# Side-chain replacements in a nanobody against a DUF87 protein

The target is a DUF87 domain-containing protein from the TACK group.

Target sequence: MFRASDLLGKRILLVGDVGSGKTILTLNIVNKFIELGFGSEITILDFAPISIYHSGRRVGGKLIEYSFHQNLVKRYVDVDTYPPRILGKCRDEVLMYAKINRCRCESALKDFIDNPSNILIINDVSIYYHIGDLGLIVDALKLCKTFIGNAYFNGFIEDKFSTGISINEREMTKFLMNLMDLTINLNLQSLRLI

Starting nanobody, numbered sequentially along the chain: DVQLVESGGGLVQAGGSLRLSCAASGFTFSSYNMYWGRQAPGKGREWVSGISTNGGLAYYASSVKGRFTISRDNAKNTLYLQMNNLKPEDTALYYCATREEDEETGVVGPWYWGQGTQVTVSS

Predicted complex (target, then binder):
Amino acid sequence: MFRASDLLGKRILLVGDVGSGKTILTLNIVNKFIELGFGSEITILDFAPISIYHSGRRVGGKLIEYSFHQNLVKRYVDVDTYPPRILGKCRDEVLMYAKINRCRCESALKDFIDNPSNILIINDVSIYYHIGDLGLIVDALKLCKTFIGNAYFNGFIEDKFSTGISINEREMTKFLMNLMDLTINLNLQSLRLI
Amino acid sequence: DVQLVESGGGLVQAGGSLRLSCAASGFTFSSYNMYWGRQAPGKGREWVSGISTNGGLAYYASSVKGRFTISRDNAKNTLYLQMNNLKPEDTALYYCATREEDEETGVVGPWYWGQGTQVTVSS
Repeated sequence: MFRASDLLGKRILLVGDVGSGKTILTLNIVNKFIELGFGSEITILDFAPISIYHSGRRVGGKLIEYSFHQNLVKRYVDVDTYPPRILGKCRDEVLMYAKINRCRCESALKDFIDNPSNILIINDVSIYYHIGDLGLIVDALKLCKTFIGNAYFNGFIEDKFSTGISINEREMTKFLMNLMDLTINLNLQSLRLI
Repeated sequence: DVQLVESGGGLVQAGGSLRLSCAASGFTFSSYNMYWGRQAPGKGREWVSGISTNGGLAYYASSVKGRFTISRDNAKNTLYLQMNNLKPEDTALYYCATREEDEETGVVGPWYWGQGTQVTVSS
């Protein structure tokens, strides 16, 4: 059990597989911050691709797919991204999707850095670093007082063309965990927000 | 006992280069991600770069990307930071760091820090 107010002023990362509840918990935290009166301080960068079904499981998912009311935050940025390991039909196609995602997410991060807010929320931060490093995430973290992000971690999605993005994603997520005040692994536990 | 000892700092003119080293002992160096951080006078600590256990993957703060290169030699238990095109704003105490990570649980241990090596970049 934890209170959303206990997360203010901290850097928090929620990690887990698809269906672990990381996106829902992120949304619940955002809603609690709004109830506490912080809506005008919230920027959301939604890096998640639109949800699709893969092997009988829902993969991806933007906050707006879960009845999120974006008009209650300072800024909601819907970044148009792809799930590269699922949509790519060969190595080059997987890497092409990852490169497109990197470029589009980087543009959103740059816009945040140019006009920051006290609370930064990133839905599926791992989309950004399927290729490349943590990049502008490190800079963005310096400019906000509260960070809530979620990332795919230890899940079932296969890198069937040996592209290296799953290894890169895992290692960059581990680097990002080390920049956090708290990491919550949803593969291992259920958490309730009070 | 985990020990991290940095060396290679000093005074250098803007545009110059330095190579920092961090000698590690008291743990299985090749099993740990390694990091460089820095602290400028009157500022908080900031992360500069990190490197994976086998040296194959790294990240950099944007302020140093393209100028700094992190590397490791697991046979020598040594972490390096090659710093090129140094700027006055790179002036700081540079320290290496690590922490234990349980890959399955995400549980992390305490940070271990070196004492640091001073880098001063004159204009």

All structures and binding outcomes here are computed predictions, not laboratory measurements.

## Design 1: arginine 99 to tyrosine

Q: With the starting nanobody as the baseline, what does changing its CDR3 arginine 99 to tyrosine do?

A: The design is expected to be a weaker binder. Neither version docks reliably, so contacts cannot explain why.

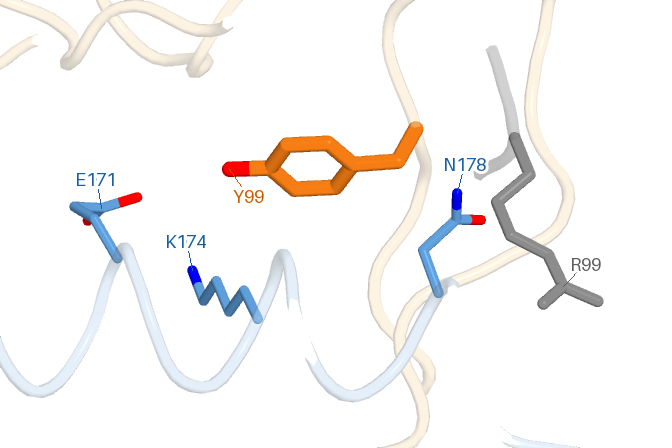
Arginine 99 (old, gray) to tyrosine (new, orange), with target Glu171, Lys174 and Asn178 in blue. Only one of the repeated predictions is pictured each time, with dashes for its possible hydrogen bonds; the description keeps to bonds found in a majority of the models.

## Design 2: alanine 58 to leucine

Q: What about adding bulk in CDR2, alanine 58 to leucine?

A: A weaker binder is expected. The pose is uncertain before and after, leaving no structural explanation.

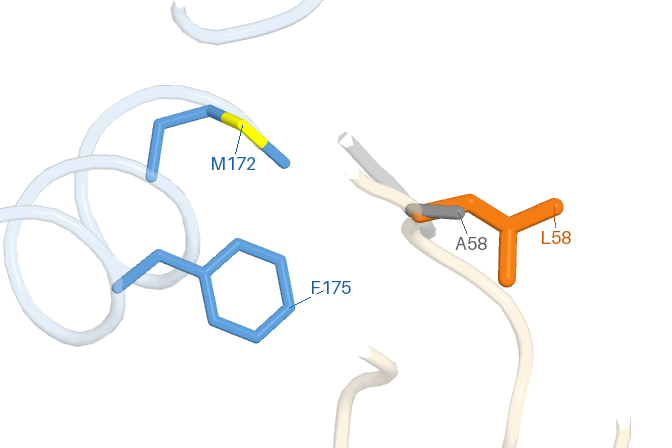
Alanine 58 to leucine, with target Met172 and Phe175.

## Design 3: arginine 99 to asparagine

Q: How does a short, neutral replacement fare, arginine 99 to asparagine?

A: Predicted binding is weaker than the baseline's, again without trustworthy contacts to interpret.

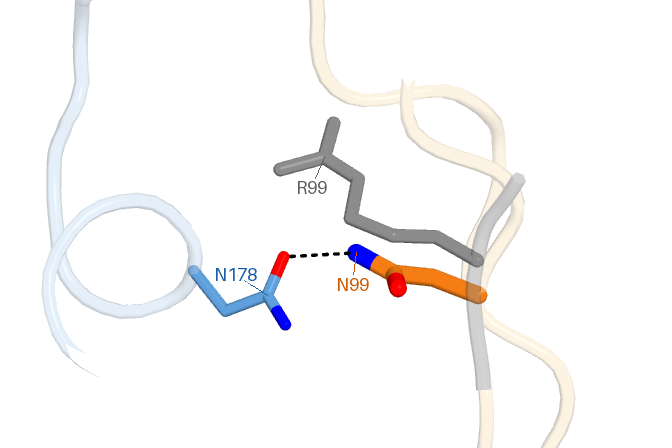
Arginine 99 to asparagine, with target Asn178.

## Design 4: arginine 99 to leucine

Q: And a nonpolar one, arginine 99 to leucine?

A: This too is expected to bind more weakly. Its placement is unresolved, and Arg99 stays.

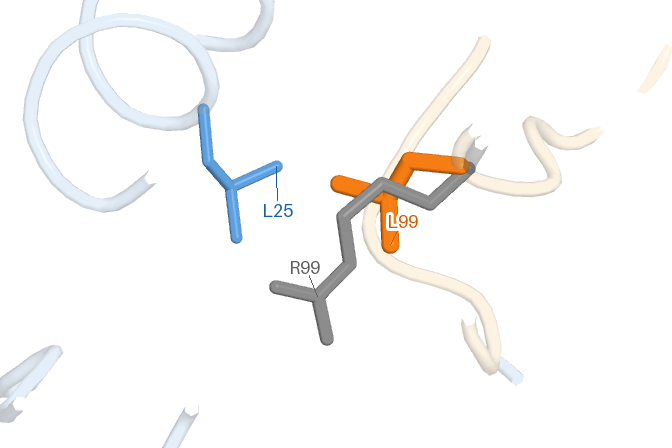
Arginine 99 to leucine, with target Leu25 and the old binder laid onto the new pose.

## Design 5: leucine 57 to phenylalanine

Q: What follows from changing leucine 57 to phenylalanine in CDR2?

A: The design is expected to be a far stronger binder and becomes the baseline. The nanobody now takes a well-defined pose, with Phe57 against the target's helical residues Ile167, Asn168, Glu171 and Met172. The broad ring plausibly covers this patch better than leucine can.

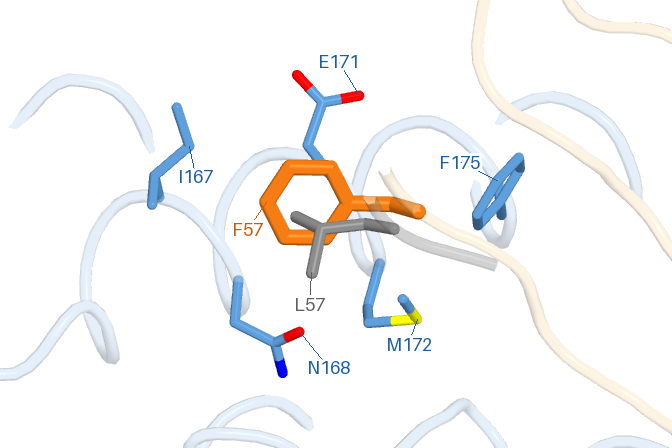
Leucine 57 to phenylalanine, with target Ile167, Asn168, Glu171 and Met172.

## Design 6: phenylalanine 57 to isoleucine

Q: How does the nanobody respond to changing phenylalanine 57 to isoleucine?

A: A much weaker binder is expected, so Phe57 stays. Ile57 reaches only target Glu171, and binder Tyr60, Ser62 and Arg99 lose hydrogen bonds to target Asp133, Asp139 and Asn178, respectively. Since leucine also does poorly, hydrophobicity alone seems insufficient here.

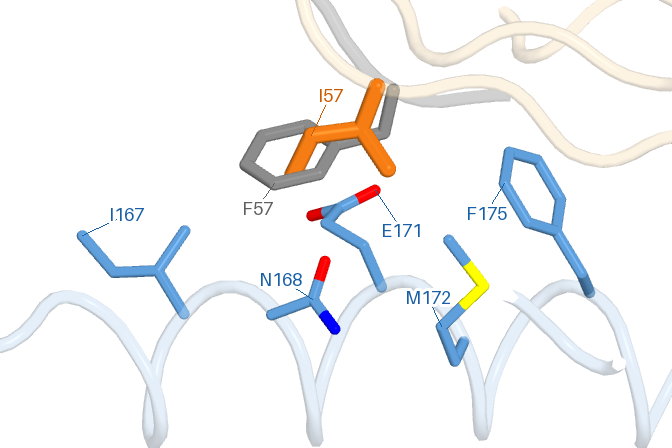
Phenylalanine 57 to isoleucine, with target Ile167, Asn168, Glu171 and Met172.

## Design 7: serine 52 to asparagine

Q: What happens in CDR2 on changing serine 52 to asparagine?

A: It is expected to give a stronger binder, and Asn52 joins the baseline. Serine only grazes target Glu171 and Phe175, whereas asparagine hydrogen-bonds to Glu171 and rests against Phe175. The longer amide probably bridges a gap that the hydroxyl cannot.

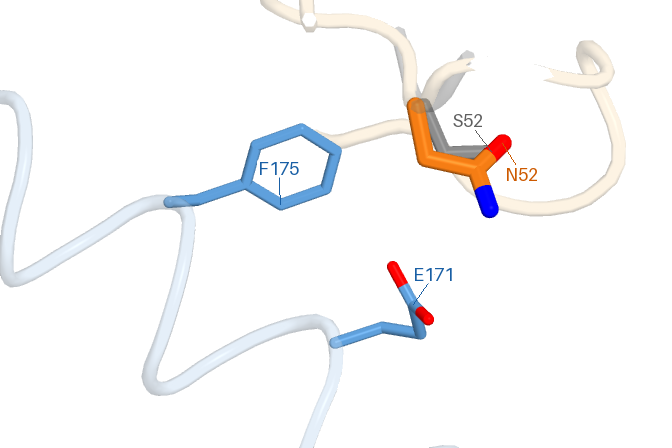
Serine 52 to asparagine, with target Glu171 and Phe175.

## Design 8: tyrosine 59 to arginine

Q: CDR2 position 59 lies beside target Asp133. What does changing tyrosine 59 to arginine do?

A: Expected binding is far weaker, and Tyr59 stays. Tyrosine lies against target Asp133, Leu134, Val138 and Phe175; with arginine, the pose becomes unreliable. This largely nonpolar patch seems to need the ring more than a charge partner for Asp133.

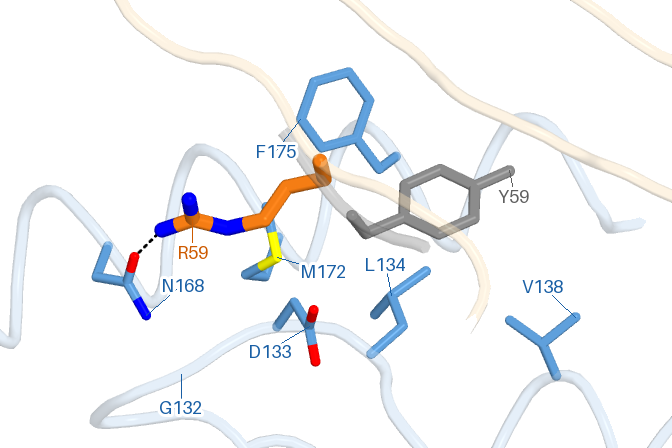
Tyrosine 59 to arginine, with target Asp133, Leu134, Val138 and Phe175.

## Design 9: glutamate 104 to lysine

Q: What comes of reversing a CDR3 charge, glutamate 104 to lysine?

A: Predicted binding is about the same, and the baseline stands. Glu104 hydrogen-bonds to target Asn185 through its own backbone, while Lys104 only brushes Asn185 and Leu188. Neither side chain appears to contribute much.

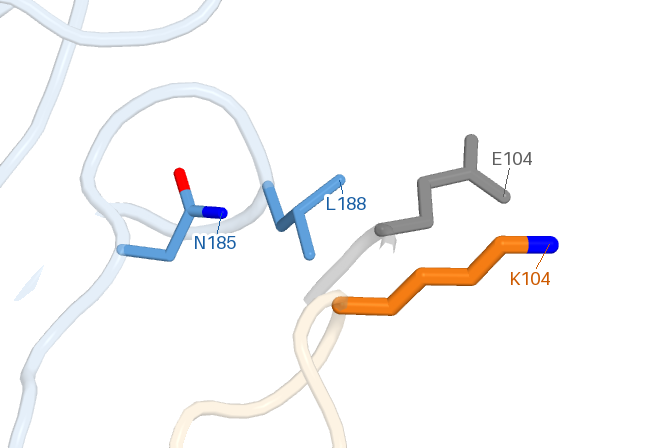
Glutamate 104 to lysine, with target Asn185 and Leu188.

## Design 10: arginine 99 to lysine

Q: What if the charge is preserved, as in arginine 99 to lysine?

A: The design is expected to be a weaker binder. Arg99 hydrogen-bonds to the target backbone at Asn178 and Met180. Lysine keeps only the Asn178 bond, and binder Glu101 loses its own bond to Asn178. Arginine's forked tip likely spans backbone carbonyls that lysine's amine cannot reach together.

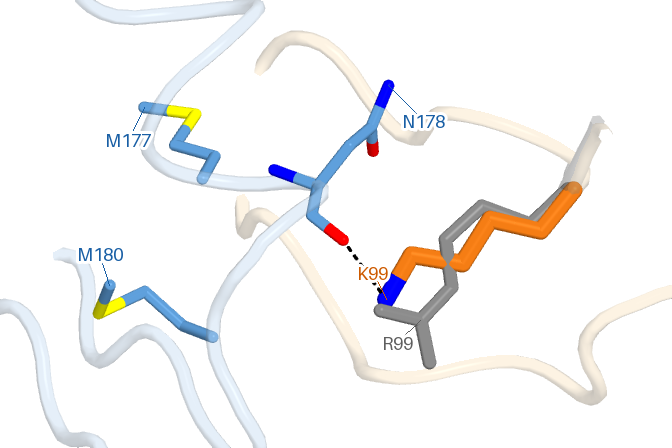
Arginine 99 to lysine, with target Met177, Asn178 and Met180.

## Design 11: glutamate 101 to glutamine

Q: How does neutralizing a CDR3 residue play out, glutamate 101 to glutamine?

A: A comparable binder is expected, so the baseline is unchanged. Like glutamate, glutamine hydrogen-bonds to target Asn178, and it also touches Lys174 and bonds to its backbone. Binder Glu103 and Glu104 gain backbone hydrogen bonds to target Arg170 and Asn154, and binder Val108 meets Asn178. The contacts do not explain why these additions bring no gain.

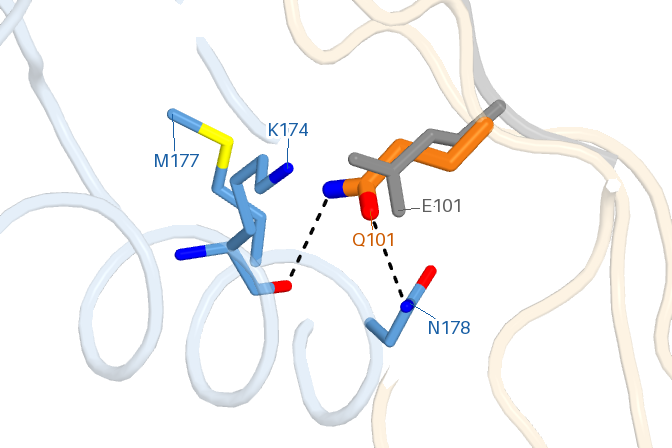
Glutamate 101 to glutamine, with target Lys174, Met177 and Asn178.

## Design 12: arginine 99 to threonine

Q: What about a small, branched replacement, arginine 99 to threonine?

A: Predicted binding weakens sharply. Threonine still touches target Asn178 but loses the hydrogen bonds to the Asn178 and Met180 backbone, probably because it is too short.

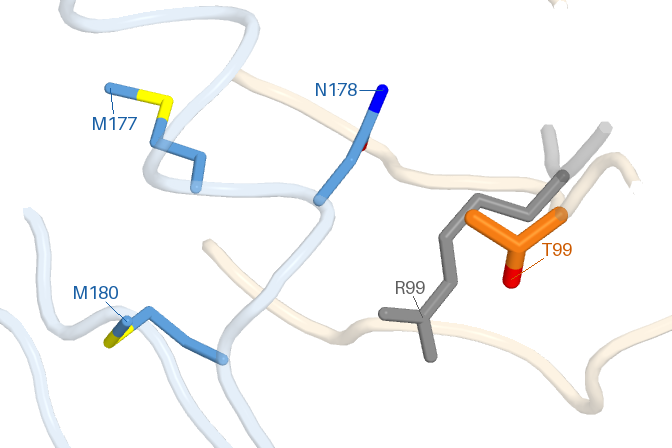
Arginine 99 to threonine, with target Met177, Asn178 and Met180.

## Design 13: glutamate 101 to leucine

Q: What is the effect of a nonpolar replacement, glutamate 101 to leucine?

A: A stronger binder is expected, and Leu101 enters the baseline. Leucine gives up the hydrogen bond to target Asn178 and nestles against Lys174, Met177 and Asn178, while binder Glu103 loses its salt bridge to target Arg170. Because glutamine makes little difference, the gain likely comes from nonpolar contact rather than charge removal alone.

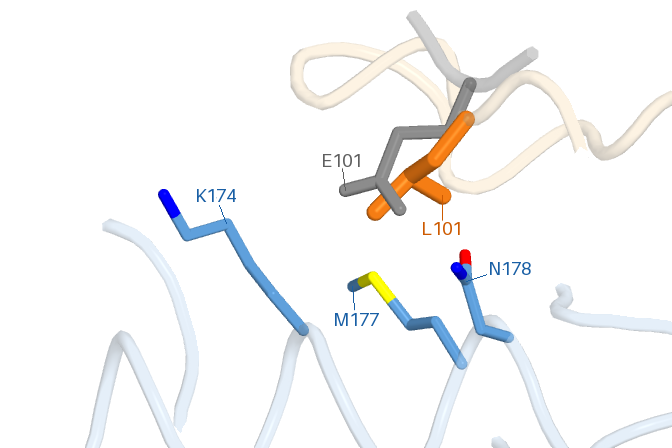
Glutamate 101 to leucine, with target Lys174, Met177 and Asn178.

## Design 14: tyrosine 59 to arginine

Q: With Leu101 in place, how does tyrosine 59 to arginine fare?

A: Once more, a far weaker binder is expected. The ring's contacts with target Asp133, Leu134, Val138 and Phe175 give way to an uncertain pose, so Leu101 apparently cannot compensate.

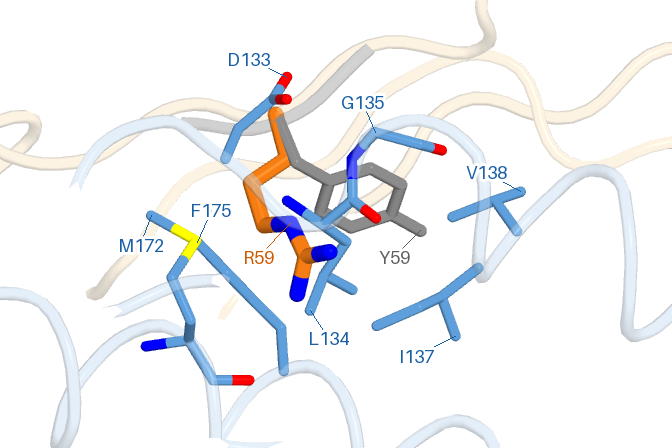
Tyrosine 59 to arginine, laid onto the earlier design's pose, with target Asp133, Leu134, Val138 and Phe175.

## Design 15: arginine 99 to tryptophan

Q: What does a large aromatic replacement do, arginine 99 to tryptophan?

A: It is expected to make a much weaker binder, and Arg99 stays. No dependable pose remains. The rigid ring presumably cannot reproduce arginine's bonds to the target backbone at Asn178 and Met180.

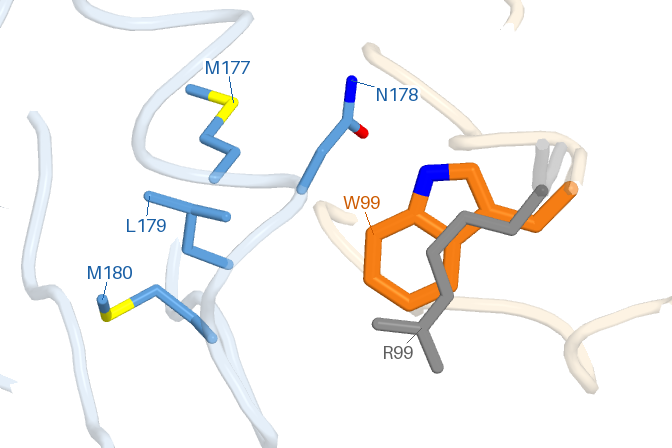
Arginine 99 to tryptophan, with target Met177, Asn178, Leu179 and Met180.

## What this target wants from a binder

The best overall is design 13, which carries Asn52, Phe57 and Leu101. Its interface is confidently modelled, and it is expected to be a far stronger binder than the start.

Final sequence: DVQLVESGGGLVQAGGSLRLSCAASGFTFSSYNMYWGRQAPGKGREWVSGINTNGGFAYYASSVKGRFTISRDNAKNTLYLQMNNLKPEDTALYYCATRELDEETGVVGPWYWGQGTQVTVSS

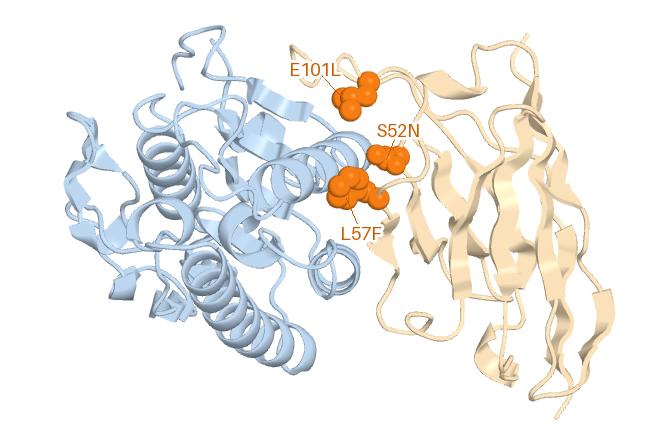
The final complex, with the target pale blue, the binder pale orange and the replaced side chains as orange spheres.

In CDR2, the predictions favor aromatic rings: Phe57 on the target helix at Ile167, Asn168, Glu171 and Met172, and Tyr59 against target Leu134, Val138 and Phe175. Position 52 benefits from an amide that reaches target Glu171. In CDR3, they favor arginine at 99, bonded to the target backbone at Asn178 and Met180, and nonpolar leucine at 101, beside target Lys174 and Met177.

The modelled interface also includes salt bridges from binder Glu46, Lys65 and Glu103 to target Lys142, Asp133 and Lys174, respectively, though no replacement tests them.

The predictions argue against branched aliphatic residues at 57, arginine at 59 and every replacement tried at 99, even lysine. Leucine at 58 is also disfavored, though tested only in the starting nanobody, while position 104 tolerates either charge.